The surface this binder covers is a largely acidic face of the target, with a few greasy spots set into it. One helix offers R30, E31, D34, A35, L37 and V38. Just beyond it come E40, P41, E44 and T45, then a loop running from L48 to G52. On the other side, V20 in a strand and the loop residues A21 to D23 form a second edge. The target is the small subunit of molybdopterin converting factor from unclassified Halobacteriales, and the binder is a nanobody that reaches it mainly through its CDR2 and CDR3 loops. Both the structures and the changes in binding described here are computed predictions; nothing has been measured. Residue numbers simply count along each chain, so they don't follow an antibody numbering scheme.

Target sequence: MRWKLFATLAETAGTSKLDVAADSAEPTLREAVDALLVAEPELETQLLDSEGELRSHIHLLCDGEDPFRAADGWETDVAAVDEIALFPPVTGG

Starting nanobody: QVQLVESGGGSVQPGESLRLSCQASGRISDNYIMAWYRQAPGKQRELVARISLLGYSDYGDSAWGRFTISRDNTRNTVYLQMTSLNVEDTAVYYCNGLFPPPDDKHIVRSYWGRGTQVTVSS

Here is the predicted structure of the unmutated complex.
């Protein structure tokens, strides 16, 4: 999976773009995000709350579309997704 | 490489409890995520529970309020405590884990146990 990280997420990962390969045959969005977190564990507190849900100010786009609005959320099949983008909250500081 | 071994499955009556265990062995990095899935005959495999890197728990709808996942990092083991079991819980329960290899953390491997049968019948 190709990831595109913005702002503080890119600073935490040390890059704005990274590839995380996983050998799952039928990856869901949950599995893709978990593979990212295993590869870049410092992202977990920025992306997820204590219940494992996406933090309300984080935006996630699969090939430019929001899977929580236009697909099956965490259960979304991402096998055909080329890039997942993650946007942190925009703040004054 | 990593091996996952489940234990604790068996036959019980409705209302009883079981505790499943999954032990990971081999070349284990510090950063891994483990989960329990289950599959009943003729149905798709479904998430039962996952435990995050920080130890936070997430549950599938069928398990919520009845099952508890926990993790012992010193033994690389996850547990599934199942209570108030009913016939619909009859399935093969699979342990799954996501592990990066030590030499390239961006190549994450998915490992599955063989599964353990849980049967709930009167």
């Amino acid at each position: 999976m190709r990831w595109k990280l913005f702002a503080t997420l890119a600073e935490t990962a040390g890059t704005s773009k990274l590839d995380v390969a996983a050998d799952s045959a039928e990856p869901t969005l949950r599995e893709a995000v978990d593979a990212l977190l295993v590869a870049e564990p410092e992202l977990e507190t920025q992306l997820l709350d204590s219940e494992g849900e996406l933090r309300s100010h984080i935006h996630l786009l699969c090939d430019g579309e929001d899977p929580f609005r236009a697909a099956d959320g965490w259960e979304t099949d991402v096998a055909a997704v080329d890039e997942i983008a993650l946007f942190p909250p925009v703040t004054g500081g | 490489q990593v091996q996952l071994v489940e234990s604790g499955g068996g036959s019980v009556q409705p209302g009883e409890s079981l505790r499943l265990s999954c032990q990971a062995s081999g070349r284990i990095s510090d950063n891994y995520i483990m989960a329990w899935y289950r599959q009943a005959p003729g149905k798709q495999r479904e998430l039962v529970a996952r435990i995050s890197l920080l130890g936070y728990s997430d549950y599938g709808d069928s398990a919520w309020g009845r099952f508890t996942i926990s993790r012992d990092n010193t033994r690389n083991t996850v547990y599934l405590q199942m209570t108030s079991l009913n016939v619909e819980d009859t399935a093969v329960y699979y342990c799954n884990g996501l592990f990066p290899p030590p030499d390239d953390k961006h190549i994450v491997r998915s490992y599955w146990g063989r599964g353990t049968q849980v049967t709930v019948s009167s």

In the starting model, the binder's R50 forms a salt bridge with the target's D34, and its K105 forms one with E40. The binder's I33, P100 and V108 lie against V38, while H106 and V108 pair backbone to backbone with A21. Each round edits the reference, meaning the best-ranked design so far, and an edit is kept only if the prediction improves.

Round 1 is L54Y, in CDR2. It is expected to reduce affinity by a large margin, so the starting design stays the reference. L54 rests against the target's E44. With tyrosine there, the model no longer settles on a clear placement, so there are no new contacts to read. The larger, more polar ring may simply suit this spot less well than leucine.

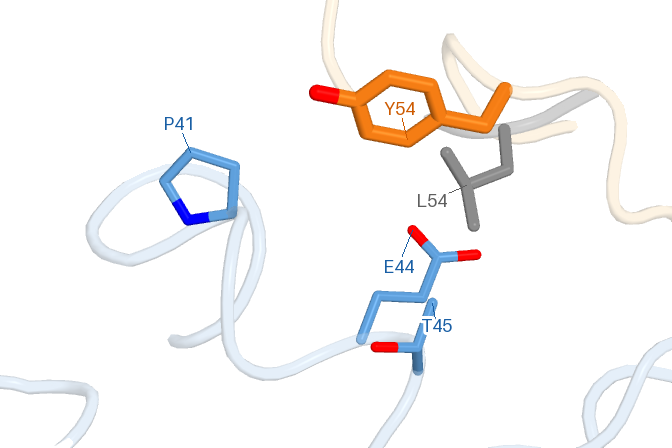
Binder edit L54Y, with the old side chain in gray, the new one in orange and the target's P41, E44 and T45 in blue, laid onto the earlier pose. Here and below, any dashes link polar atoms that lie close in one sampled model; the text follows the consensus of the predictions, so the two can differ.

Round 2 pairs L54P with Y56F, two positions apart in CDR2. Predicted affinity falls steeply, and neither edit is kept. L54 touches E44 and Y56 lies against S50; neither replacement gets a trustworthy placement. Proline stiffens a loop and phenylalanine lacks tyrosine's hydroxyl, but the pair can't say which change matters more.

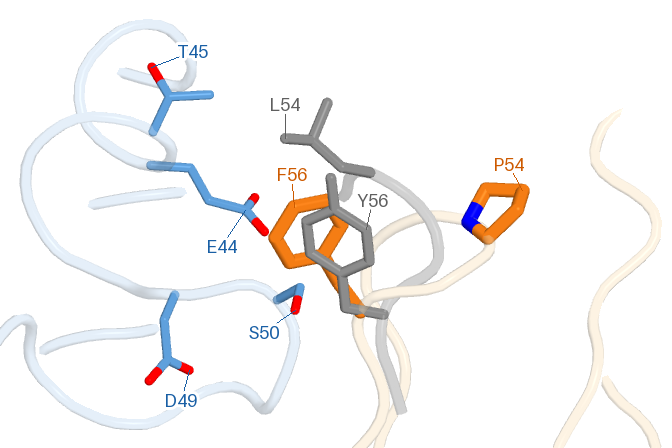
Binder edits L54P and Y56F near the target's E44, T45, D49 and S50, laid onto the earlier pose.

Round 3 is D58A, late in CDR2. This one is expected to enhance affinity, and it becomes the reference. D58 has a salt bridge with the target's R30 but also sits close to E53, which carries the same negative charge. A58 only grazes R30, E51 and G52. Relief from the repulsion near E53 may outweigh the lost salt bridge. Elsewhere, Y37 gains a hydrogen bond to E31 and Y56 now reaches E44 and L48, while L53 loses its contacts with L37 and E44.

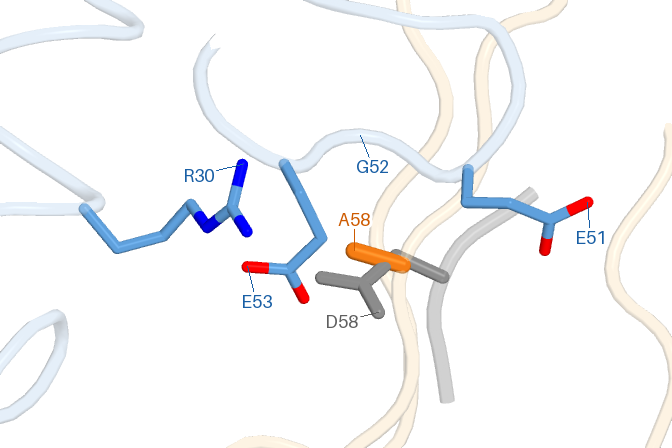
Binder edit D58A beside the target's R30, E51, G52 and E53.

Round 4 is I33R, in CDR1. The model expects it to reduce affinity severely, and the reference stands. I33 nestles against the target's D34 and V38. Arginine could in principle be drawn to D34, yet no reliable placement emerges. A likely reason is that a long charged chain is a poor substitute for a greasy one beside V38.

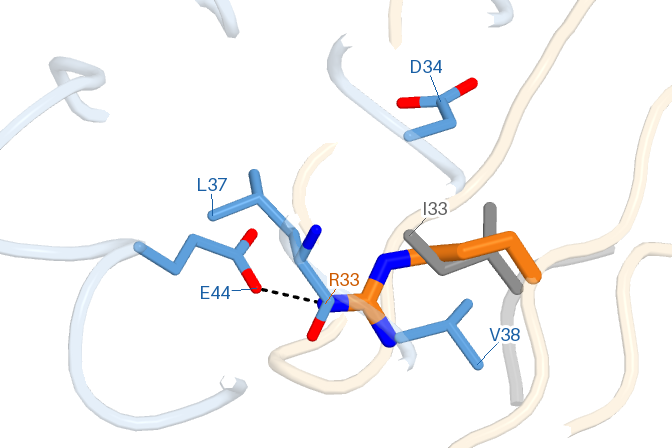
Binder edit I33R near the target's D34, L37, V38 and E44.

Round 5 is P100A, in CDR3. It is expected to enhance affinity, and it is carried forward. P100 sits against the target's V38, whereas the smaller A100 has only a glancing touch there. The contacts therefore don't explain the gain. Alanine leaves the loop backbone freer than proline does, which might help, but that is a guess.

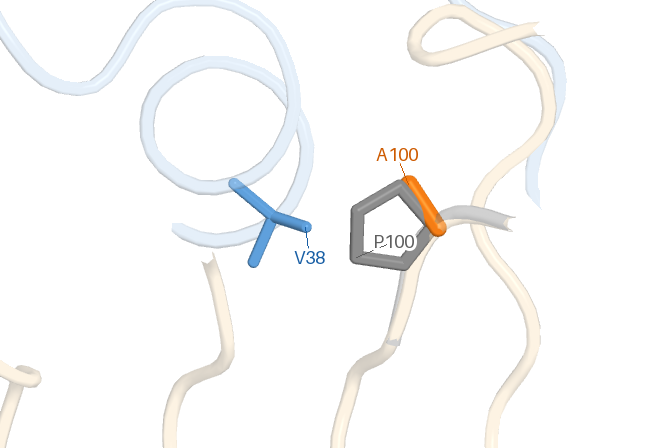
Binder edit P100A beside the target's V38.

Round 6 joins R109V and S110K, neighbors near the end of CDR3. Together they are expected to cut affinity heavily, and both are dropped. R109 just brushes the target's D23, and S110 hydrogen-bonds to D23 through its own backbone. Neither new residue is placed with confidence. The swap removes one positive charge and adds another next door, so charge alone offers no simple explanation, and the two effects can't be separated.

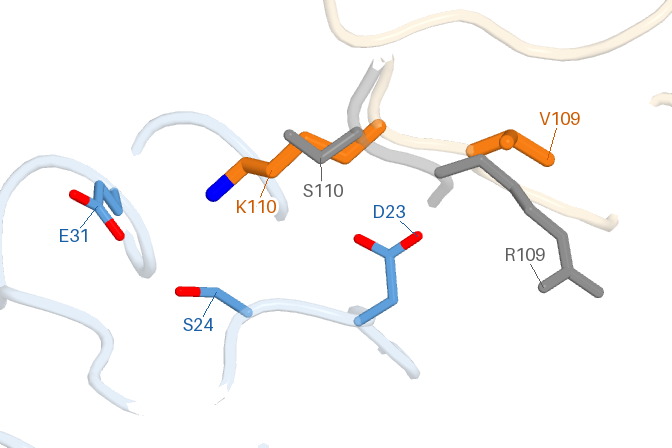
Binder edits R109V and S110K near the target's D23, S24 and E31, laid onto the earlier pose.

Round 7 is Y56N, in CDR2. Predicted affinity improves, and asparagine joins the reference. Y56 spreads across the target's E44, T45, L48, D49 and S50. N56 gives up that broad contact for a hydrogen bond from its side chain to the backbone of D49. A small polar group may suit this loop better than a large ring. L54 also regains its contact with E44 and L98 reaches V38, although R50 loses a salt bridge with E44 and H106 its contact with L18.

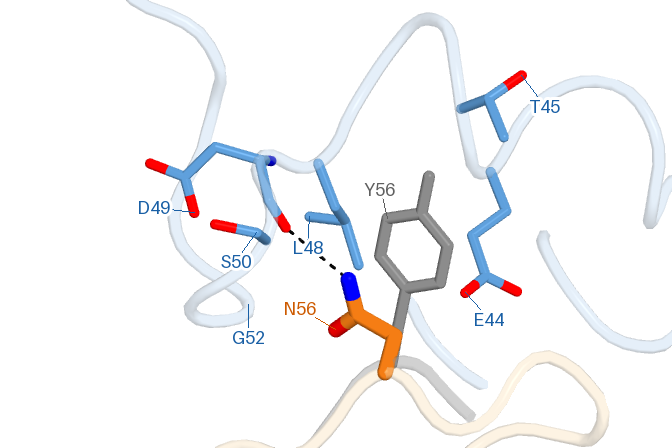
Binder edit Y56N along the target's E44, T45, L48, D49, S50 and G52.

Round 8 is L98F, at the start of the CDR3 contacts. It is expected to reduce affinity greatly, so leucine stays. L98 touches the target's D34, A35 and V38; F98 keeps A35, picks up E31 and loses the other two. N31 also loses its hydrogen bond to the backbone of V38, and A100 its contact with V38. The bulkier ring probably disturbs how neighboring residues meet V38.

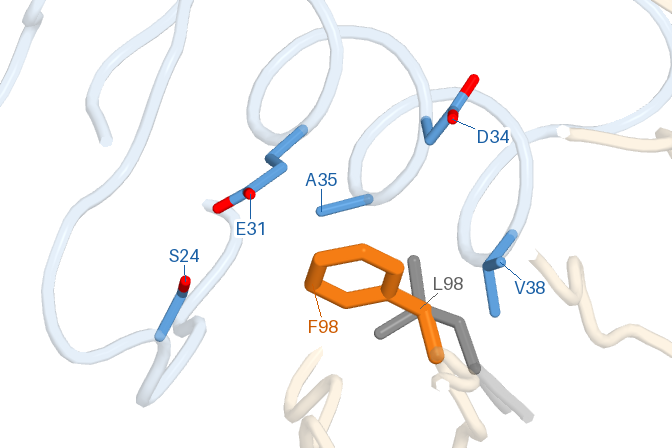
Binder edit L98F near the target's S24, E31, D34, A35 and V38.

Round 9 is A58Q, returning to the position changed in round 3. Affinity is predicted to drop sharply, and alanine remains. On its own, Q58 looks productive: it hydrogen-bonds to the target's R30 and E53 and rests on G52. But N31 loses its hydrogen bond to the backbone of V38 and its contact with P41, and N56 loses its bond to the backbone of D49. The longer side chain may gain its bonds at the expense of better ones nearby.

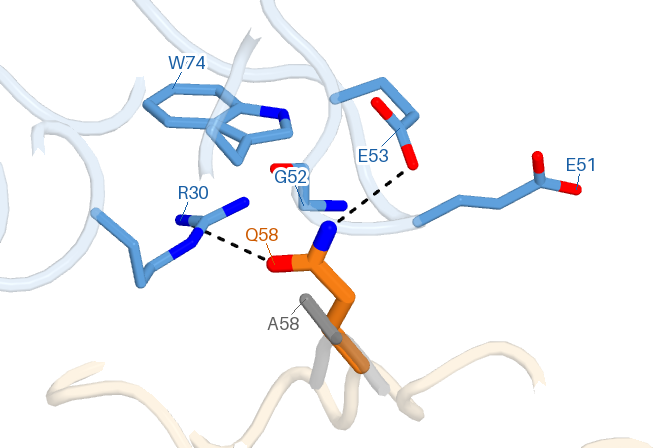
Binder edit A58Q among the target's R30, E51, G52, E53 and W74.

Round 10 is R50E, in CDR2. It is expected to reduce affinity drastically, and the reference is unchanged. R50 has a salt bridge with the target's D34 and tolerates the like charge of R30 nearby. Glutamate reverses the charge, and the model finds no dependable position for it. Repulsion from D34 is the plainest explanation.

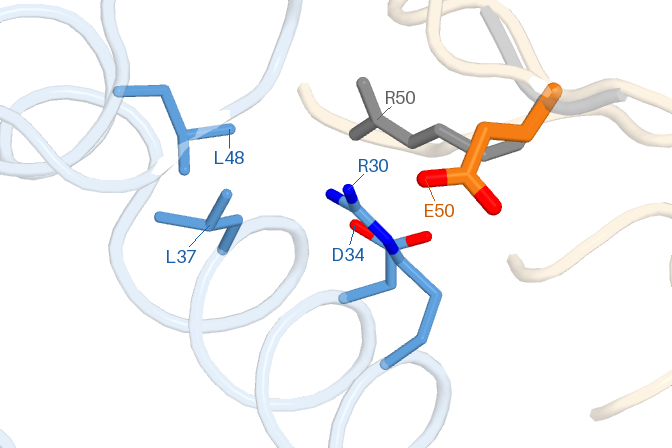
Binder edit R50E near the target's R30, D34, L37 and L48, laid onto the earlier pose.

Round 11 combines S57A in CDR2 with A100Y in CDR3. The pair is expected to enhance affinity, and both edits are adopted. S57 and A57 alike only skim the target's E51 and G52. A100 and Y100 both sit against V38, where tyrosine offers a larger aromatic surface. That could account for the gain, but neither edit is tested alone. L98 loses its contact with V38, and D61 no longer sits near the like-charged E75.

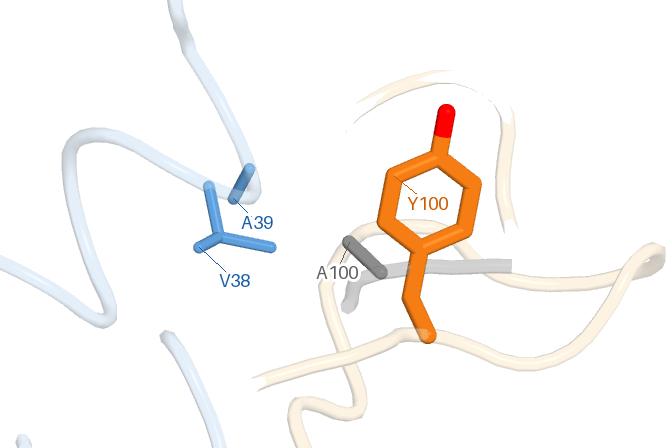
Binder edit A100Y beside the target's V38 and A39.

Round 12 pairs N56Y with A57T, side by side in CDR2. A large loss of affinity is predicted, and neither is kept. N56 holds the backbone of the target's D49, and A57 barely meets E51 and G52. Neither replacement is placed clearly. Restoring the big ring at 56 would give up the bond to D49, which fits the loss, though threonine may contribute too.

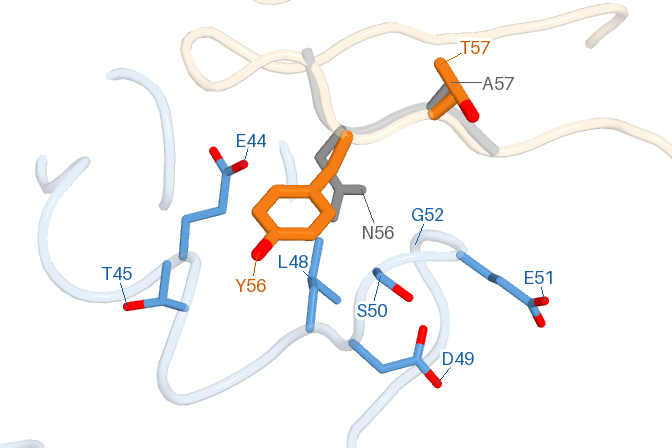
Binder edits N56Y and A57T near the target's E44, T45, L48, D49, S50, E51 and G52, laid onto the earlier pose.

Round 13 is N56H, at the same CDR2 position. It is expected to reduce affinity, though less severely than the pair before it, and asparagine stays. H56 trades the bond to the backbone of D49 for a hydrogen bond to the target's E44 and contact with it. The bulkier histidine still finds a polar partner, but apparently a less useful one.

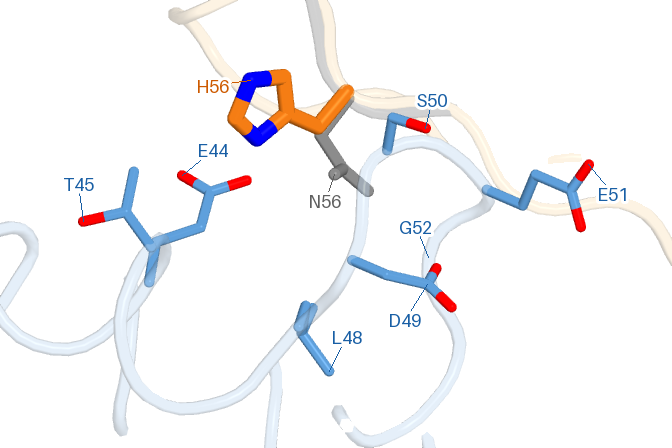
Binder edit N56H along the target's E44, T45, L48, D49, S50, E51 and G52.

Round 14 is V108E, in CDR3. Affinity is predicted to fall far, and valine is retained. V108 lies against the target's V20, A35 and V38 while its backbone pairs with that of A21. No sure placement is found for E108. A negative charge is a poor match for such a greasy pocket.

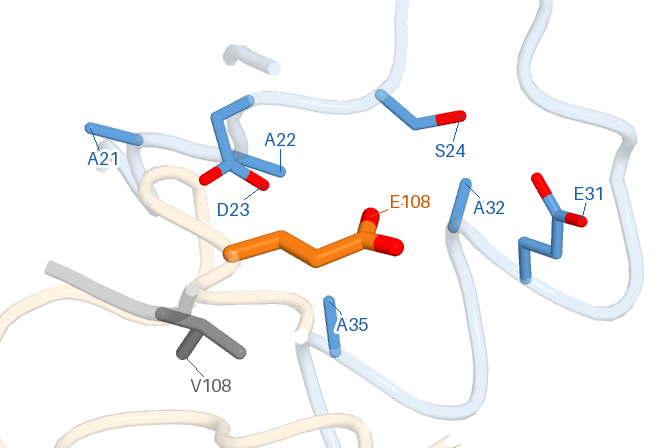
Binder edit V108E near the target's A21, A22, D23, S24, E31, A32 and A35, laid onto the earlier pose.

Round 15 is R50L, at the CDR2 arginine. It is expected to weaken binding considerably, and arginine stays. Leucine keeps some bulk but has no charge, so it can't form the salt bridge with the target's D34. Its own placement is uncertain. Losing that charge pairing is the likeliest cause.

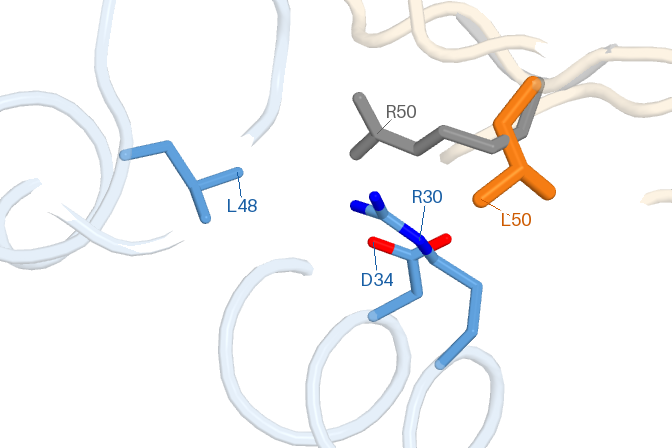
Binder edit R50L near the target's R30, D34 and L48, laid onto the earlier pose.

Round 16 joins V108Y and S110G, both in CDR3. A large reduction in affinity is expected, and the reference holds. V108 fills the space by V20, A35 and V38, and S110's backbone bonds to the target's D23. Neither new residue has a clear position. Tyrosine may be too large where valine fits, but glycine's added flexibility could also play a part.

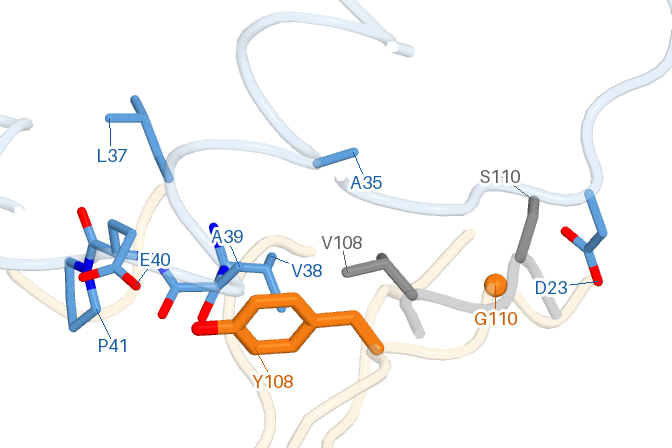
Binder edits V108Y and S110G near the target's D23, A35, L37, V38, A39, E40 and P41, laid onto the earlier pose.

Round 17 is F99Y, in CDR3. It is expected to reduce affinity, and phenylalanine is kept. F99 has no steady contact with the target, and Y99 only grazes V38. The changes lie elsewhere: N31 loses its hydrogen bonds to the backbone of L37 and V38 along with its contact with P41, while V108 shifts toward A22 and D23. The added hydroxyl may unsettle the loop, though the contacts don't show how.

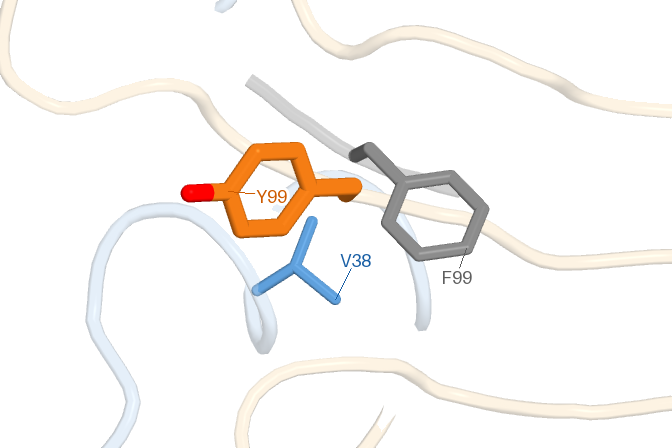
Binder edit F99Y beside the target's V38.

The best design overall is therefore the one from round 11, carrying D58A, Y56N, S57A and P100Y relative to the start. Its predicted affinity is far better than the starting design's.

Final nanobody: QVQLVESGGGSVQPGESLRLSCQASGRISDNYIMAWYRQAPGKQRELVARISLLGNAAYGDSAWGRFTISRDNTRNTVYLQMTSLNVEDTAVYYCNGLFYPPDDKHIVRSYWGRGTQVTVSS

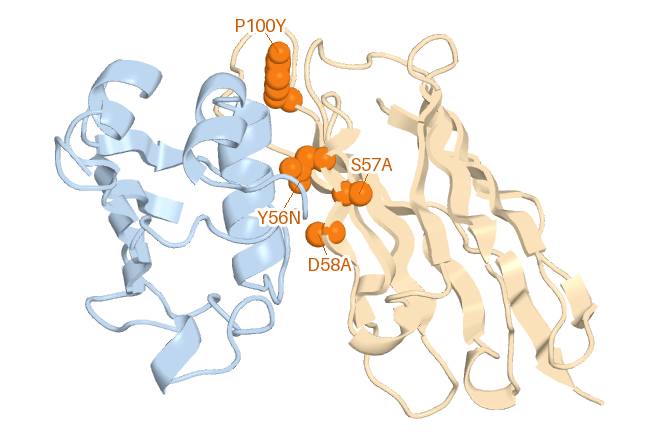
The whole final complex, with the target in pale blue, the binder in pale orange and the side chains that differ from the start as orange spheres.

What does this target want from a binder? The predictions favor a positive charge facing D34: R50 fails both as glutamate and as leucine. K105, paired with E40, follows the same logic but is never tested. Around V38, they favor fitted, nonpolar side chains: isoleucine at 33, leucine at 98 and valine at 108. Charge fails at 33 and 108, and extra bulk fails at 98 and perhaps at 108. Position 100 is more forgiving, with alanine predicted to beat proline, and tyrosine doing better still alongside S57A.

Facing the loop from L48 to G52, smaller is favored. Asparagine at 56 holds the backbone of D49 better than histidine does, and alanine at 58 avoids both aspartate's charge near E53 and glutamine's length. Leucine at 54 is worth keeping, since tyrosine fails there alone and proline fails in a pair. S110's backbone bond to D23 also looks worth protecting, though that position is only ever changed along with another. Above all, be wary of an edit that wins a new bond while N31 loses its hold on the backbone of L37 and V38: A58Q and F99Y both suggest that the local gain may not pay for it.